An aspartate on a loop of the target, a transcriptional repressor, sat where the two chains of an antibody Fv met, and both chains hydrogen-bonded to it. Around it, the site offered another acidic loop and nonpolar patches of leucine and proline. The structures and binding effects described here were all computed, so they are plausible estimates rather than measurements.

Target sequence: MTDSKGVDAGLLQTRYRLTKQRAAILRALEDGAHLTAEAIHERVRAELPAVSLGTIYRTLDILRAIGLVQVFAHGGAARYEAALDKHHHLVCVACNEIVNVPAPQVAALALAIAQDNRYSGVDATLTVNGRCARCAGLARNGTGGD

Starting design: VH: QVQLQESGPGLVKPSETLSLTCTVSGFISSGYSYHWVRQAPGKGLEWLGVIYGSTYPIYNTPFTSRLTISVDTSKNQFSLKLSSVTAADTAVYYCARGPSSSLKHWGQGTLVTVSS VL: EIVLTQSPDFQSVTPKEKVTITCRASQSVKIFLHWYQQKPDQSPKLLINYAFLLRSGIPSRFSGSGSGTDFTLTINSLEAEDAATYYCQQSESEPWTFGQGTKLEIK

A model of the two together, with the target as the first chain:
Amino acid sequence: MTDSKGVDAGLLQTRYRLTKQRAAILRALEDGAHLTAEAIHERVRAELPAVSLGTIYRTLDILRAIGLVQVFAHGGAARYEAALDKHHHLVCVACNEIVNVPAPQVAALALAIAQDNRYSGVDATLTVNGRCARCAGLARNGTGGD
Amino acid sequence: QVQLQESGPGLVKPSETLSLTCTVSGFISSGYSYHWVRQAPGKGLEWLGVIYGSTYPIYNTPFTSRLTISVDTSKNQFSLKLSSVTAADTAVYYCARGPSSSLKHWGQGTLVTVSS
Amino acid sequence: EIVLTQSPDFQSVTPKEKVTITCRASQSVKIFLHWYQQKPDQSPKLLINYAFLLRSGIPSRFSGSGSGTDFTLTINSLEAEDAATYYCQQSESEPWTFGQGTKLEIK
């Protein structure tokens, strides 16, 4: 039996729980983190001790569906990141480190290309694969490239 | 726990160039954006500009002709130069770093007084 | 550029009260609105990202809400240590801009 007060209370409670769990996951992904669901679960448990890994996966699915989280495969595992800002990736091919870069010049280039071809609604993503300074230094004796 | 520290002269004469350096306790990285913000005595925060990826500066509109932000990755420093200063440029100058849309790490600030 | 207007400019408040500070943007900044606290003679401290996301280590009495052009910072039970100036900042587009600030003092 559904009434307006029950529906309103249930909706508010559902939104509040999803907001708490969504906020905790986004907080775990702050500062450009690229984490597996298990790593997110560990961080979120510091705030929400009873949260299950299953709840983490379901909440990540919701966050992906509404565009606040992206998932990508890296090093044989699914990794998650906050998608709150437009950003691009530097990927180290040796250690699999992923670094977010803002690179606003990519948007300018994409707009120029789109205008030349009469496209609208432009979205562009850049991934740069290479070796990070640490891995380049490990491949060289003592002094990395500068 | 990255730390940022501003350094430079605290007194600059009118019409000269204000020059500040921010030293970053780790490495300067293209994964972060590096900003300068100032605050005139008793006033609010004013964003001056940012540099992305060591080579791509964006300046606040009033400063486009006078402001240069640059990076020296070998010294883990980024710098501000503001030319043709007047008394209106007297402020506390902060350097700051943001990995995304906000400024998480701030220096302690340094007061620069423009006085004859 | 996007102008952020905070309200009020100043408020004298009693401990334990609920405090609400607003920030209005001259055009939509979506969720790219952030809140800072600055105590006298200190650097600003980031409290809230993306309108609603409370930063790690910030007390839960702080909360943020809003999207588009109208945003609110709420302190649900004010403590004496919350006496400070609060700024909103938008990052939807460069140049980034700050609101003019809201100063809270304890009665």

Antibody residues are marked HC (heavy chain) or LC (light chain) and numbered sequentially along each chain, while residues without a chain label belong to the target. Each candidate made one substitution in the reference, the best design up to that point, and was compared with it.

## Candidate 1: LC L53I

With LC L53I, predicted binding to the target got worse. The leucine, in CDR-L2, had rested against L26 on a target helix, while the isoleucine variant could not be placed with confidence. Isoleucine is the same size but branches closer to the backbone, so shape may have mattered here as well as hydrophobicity. The starting design remained the reference.

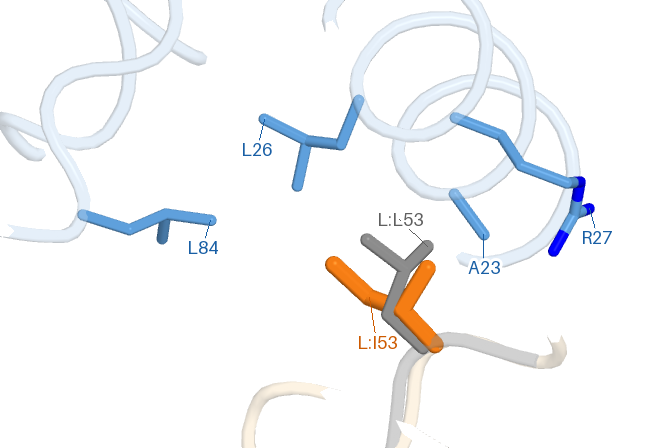
LC L53I overlaid on the earlier pose near target A23, L26, R27 and L84, with the old side chain in gray, the new one in orange and target residues in blue. Dashes in these pictures mark polar contacts in a single prediction; the description keeps to bonds found in a majority of the models.

## Candidate 2: LC Y50H

Taken on its own, LC Y50H was predicted to favor binding. This CDR-L2 tyrosine had lain against L84 and D85, the aspartate shared by both chains, and hydrogen-bonded to the latter. Histidine kept that bond and the L84 contact but no longer pressed against D85. A smaller polar ring may have reached the carboxylate with less crowding. This candidate became the reference.

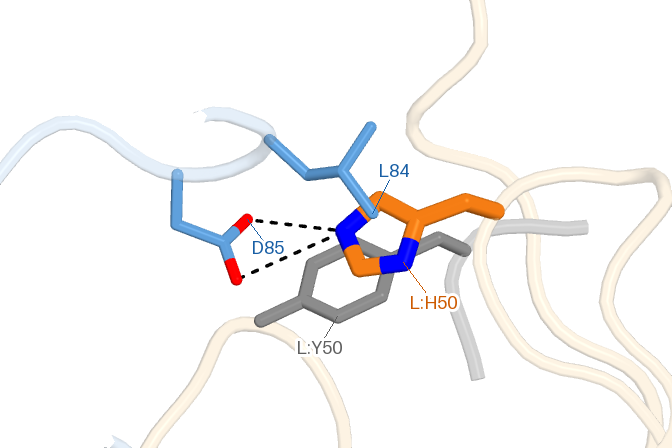
LC Y50H beside target L84 and D85.

## Candidate 3: HC Y52R

HC Y52R sharply diminished the modelled affinity. The tyrosine, in CDR-H2, had covered P102 and P104, and with arginine no reliable pose emerged. Proline rings offer a nonpolar surface with no charge to pair with, which probably made a poor home for arginine. The substitution was dropped.

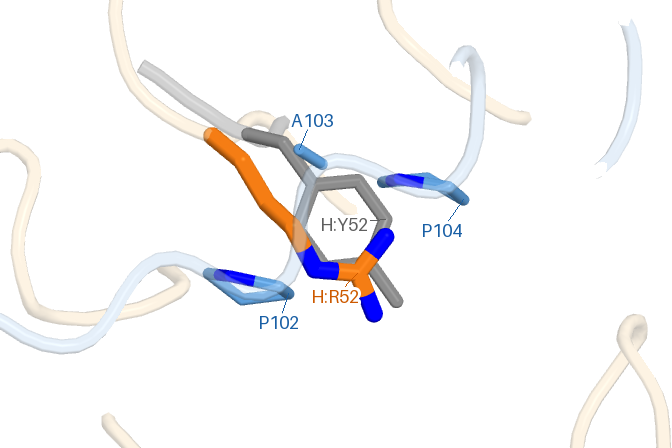
HC Y52R overlaid on the earlier pose, with target P102, A103 and P104.

## Candidate 4: HC S100T

For HC S100T, the computed effect on binding was strongly unfavorable. The CDR-H3 serine had sat against D85, whereas the threonine variant's placement was uncertain. Threonine keeps the hydroxyl but adds a methyl group close to the backbone, and that branch may have been hard for the loop to accommodate. Serine stayed.

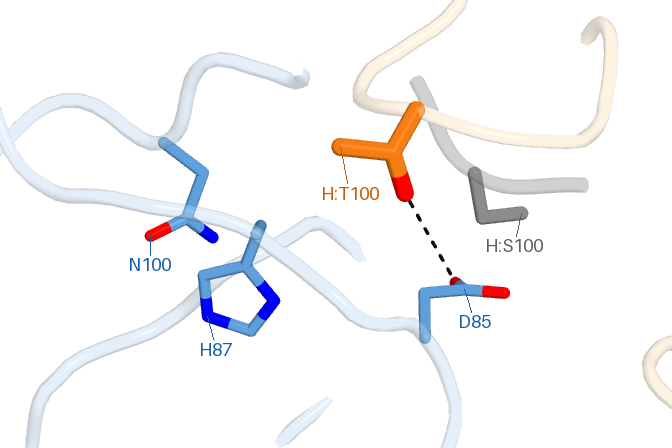
HC S100T with target D85, H87 and N100.

## Candidate 5: HC Y52V

When it came to HC Y52V, predicted binding stayed about where it was. Valine touched P102 and P104 just as tyrosine had. Set beside the arginine result, this suggested that the prolines needed a nonpolar partner, though not necessarily an aromatic one. With no clear gain, the reference kept its tyrosine.

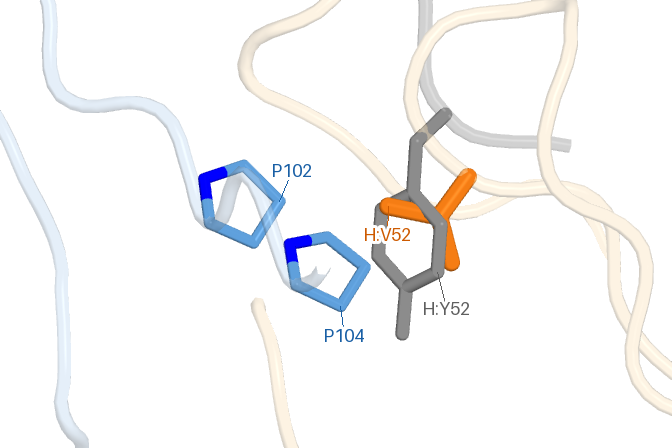
HC Y52V next to target P102 and P104.

## Candidate 6: LC R55A

By itself, LC R55A was predicted to disfavor binding heavily. This CDR-L2 arginine had formed salt bridges with E30 and D31 in the starting design, but it held no stable target contact in the current reference. The alanine variant had no dependable pose. Losing a positive charge near an acidic loop might have hurt, although the reference's contacts did not explain so large a drop. Arginine was retained.

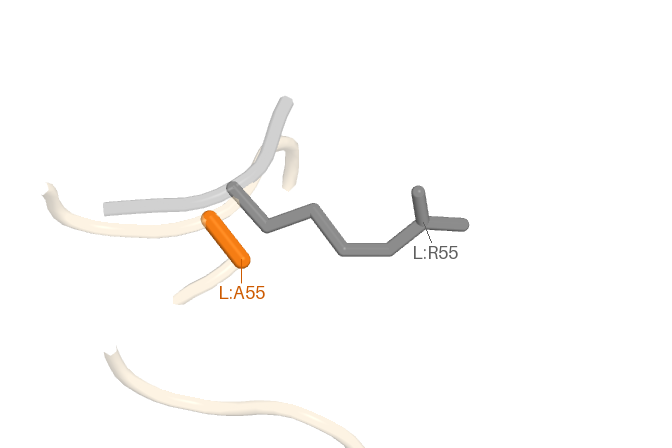
LC R55A, with no target residue near enough to be drawn.

## Candidate 7: LC I31L

LC I31L greatly reduced the expected affinity. Isoleucine in CDR-L1 had leaned on the target's A9, and with leucine the complex could not be modelled confidently. The two side chains differ only in where they branch, so the loss plausibly came from a poorer local fit. The reference was unchanged.

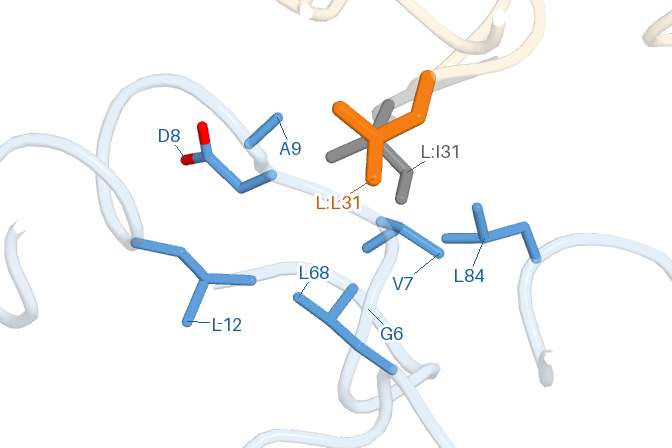
LC I31L among target residues including A9, L12, L68 and L84.

## Candidate 8: HC G31V

The effect of HC G31V on predicted binding was very unfavorable. The CDR-H1 glycine had only grazed V99, N100 and V101 on a target strand, along with the adjoining P102. Valine gave no convincing pose. Those light contacts may have meant that there was little room for a side chain, or the loop may have needed glycine's flexibility. Glycine was kept.

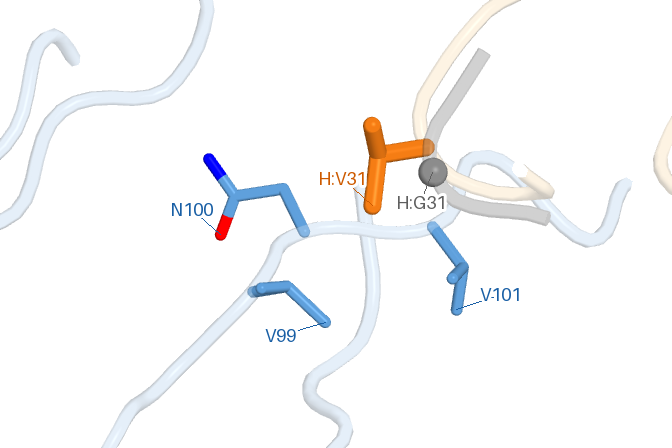
HC G31V alongside target V99, N100 and V101.

## Candidate 9: LC L54T

With LC L54T, modelled binding to the target got better. Both leucine and threonine made a backbone hydrogen bond to R27, so the direct contact did not change. Nearby, however, LC S56 gained a backbone hydrogen bond to E30. The smaller, more polar side chain may have helped CDR-L2 settle against the target. The new reference carried LC Y50H+L54T.

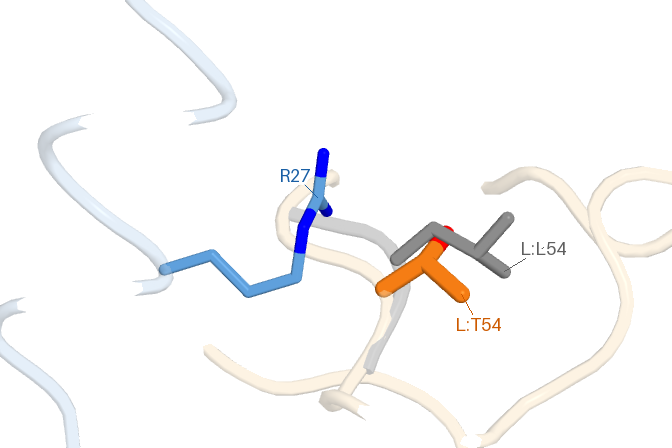
LC L54T with target R27.

## Candidate 10: HC Y56R

Taken alone, HC Y56R appeared to disfavor binding in the prediction. The CDR-H2 tyrosine had lain against P104 and Q105 on a target helix, and arginine found no lasting contact. As at HC position 52, a flexible, charged side chain seemed a poor replacement for a ring resting on proline. It was not carried forward.

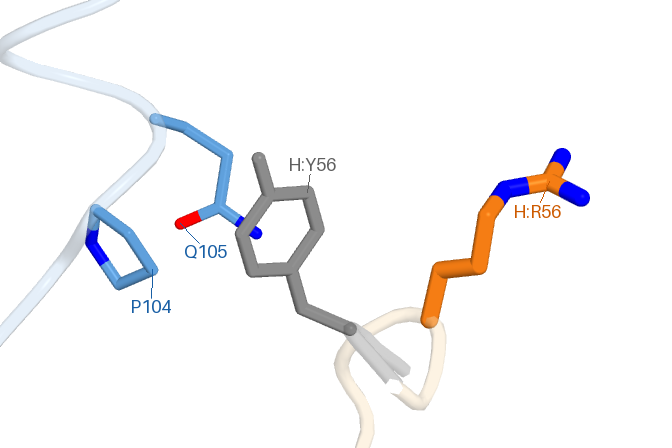
HC Y56R near target P104 and Q105.

## Candidate 11: LC L53Y

LC L53Y lowered the computed affinity by a wide margin. Leucine had still been nestled against L26, while the tyrosine variant could not be positioned reliably. Since both an isomer and a larger aromatic had fared worse, this spot probably suited leucine's particular size and shape. Leucine stayed in the reference.

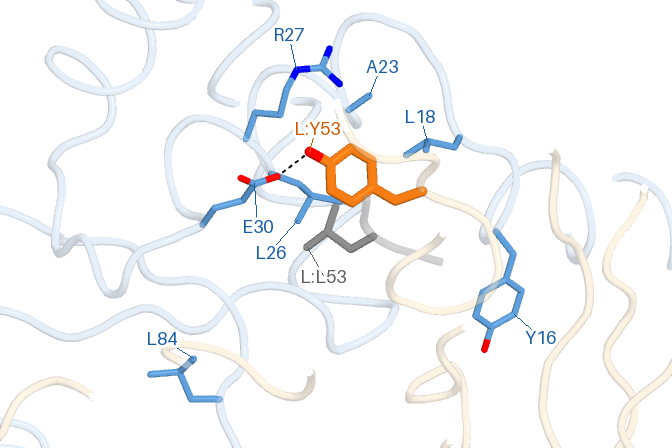
LC L53Y overlaid on the earlier pose, among target residues including Y16, L18, L26 and R27.

## Candidate 12: LC R55L

For LC R55L, the predicted effect on binding was strongly unfavorable. In this reference, arginine formed salt bridges with E30 and D31, whereas leucine merely brushed R27 and E30. The pose shifted, LC S56 lost its backbone hydrogen bond to E30, and a new salt bridge from HC K104 to E30 did not make up the difference. Neither alanine nor leucine could stand in for arginine, which pointed to a need for positive charge. The reference stood.

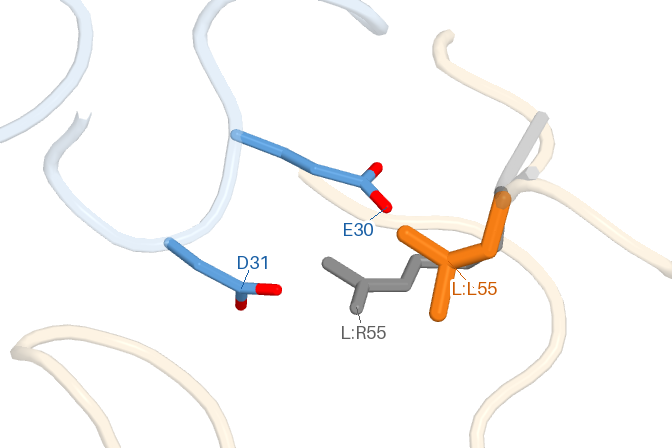
LC R55L beside target E30 and D31.

## Candidate 13: HC S100D

When it came to HC S100D, predicted binding got better. Serine had touched D85 and hydrogen-bonded to it, while aspartate put a negative charge close to that acidic residue, which would normally be repulsive. But the pose shifted, and neighboring HC S101 gained a backbone hydrogen bond to D85. The rearrangement may have outweighed the repulsion, though the contacts explained the gain only in part. This candidate became the reference.

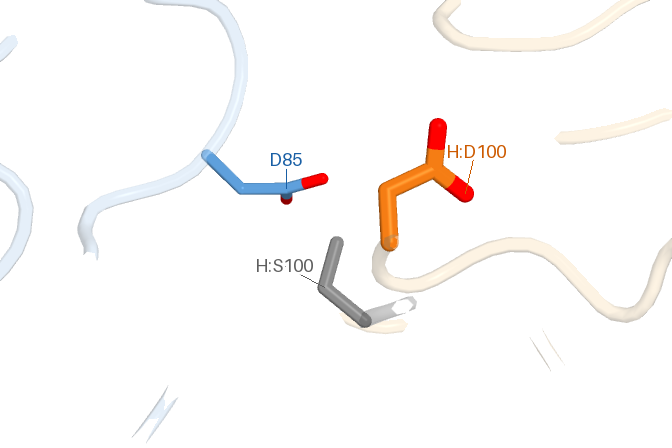
HC S100D next to target D85.

## Candidate 14: HC F27Y

On its own, HC F27Y was predicted to be roughly neutral for binding. The CDR-H1 phenylalanine had touched G144 near the end of the target chain, and tyrosine made no consistent contact. That contact with a probably flexible tail seemed to contribute little. Phenylalanine was kept.

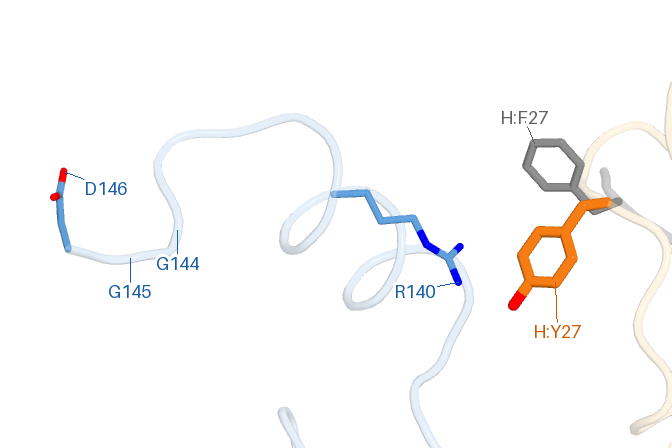
HC F27Y with target R140, G144, G145 and D146.

## The best design and what the target favored

The best design combined LC Y50H+L54T with HC S100D. Its predicted binding was far better than that of the starting design, and its interface was modelled with moderate confidence.

Final design: VH: QVQLQESGPGLVKPSETLSLTCTVSGFISSGYSYHWVRQAPGKGLEWLGVIYGSTYPIYNTPFTSRLTISVDTSKNQFSLKLSSVTAADTAVYYCARGPDSSLKHWGQGTLVTVSS VL: EIVLTQSPDFQSVTPKEKVTITCRASQSVKIFLHWYQQKPDQSPKLLINHAFLTRSGIPSRFSGSGSGTDFTLTINSLEAEDAATYYCQQSESEPWTFGQGTKLEIK

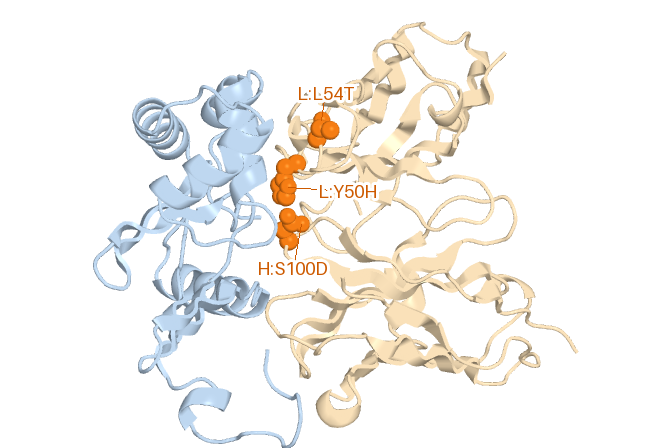
The whole final complex, with the target in pale blue, the binder in pale orange and the side chains that differ from the start as orange spheres.

The predictions favored a binder that met the target's acidic loops with charge and hydrogen bonds. At E30 and D31, that meant the positive side chains of LC R55 and HC K104, supported by LC S56 and with threonine preferred to leucine at LC position 54. At D85, it meant hydrogen bonds from LC H50 and HC S101. Aspartate was favored at HC position 100, apparently through a change of pose, so it offered no general case for pairing like charges.

On the nonpolar patches, the predictions favored close fit: leucine at LC position 53 against L26, isoleucine at LC position 31, tyrosine or valine at HC position 52 over the prolines, and tyrosine at HC position 56. They argued against putting arginine on the proline patch, removing the charge of LC R55, or adding bulk at HC G31. They also gave reason to check even conservative substitutions, since moving or adding a single methyl group was enough to weaken modelled binding.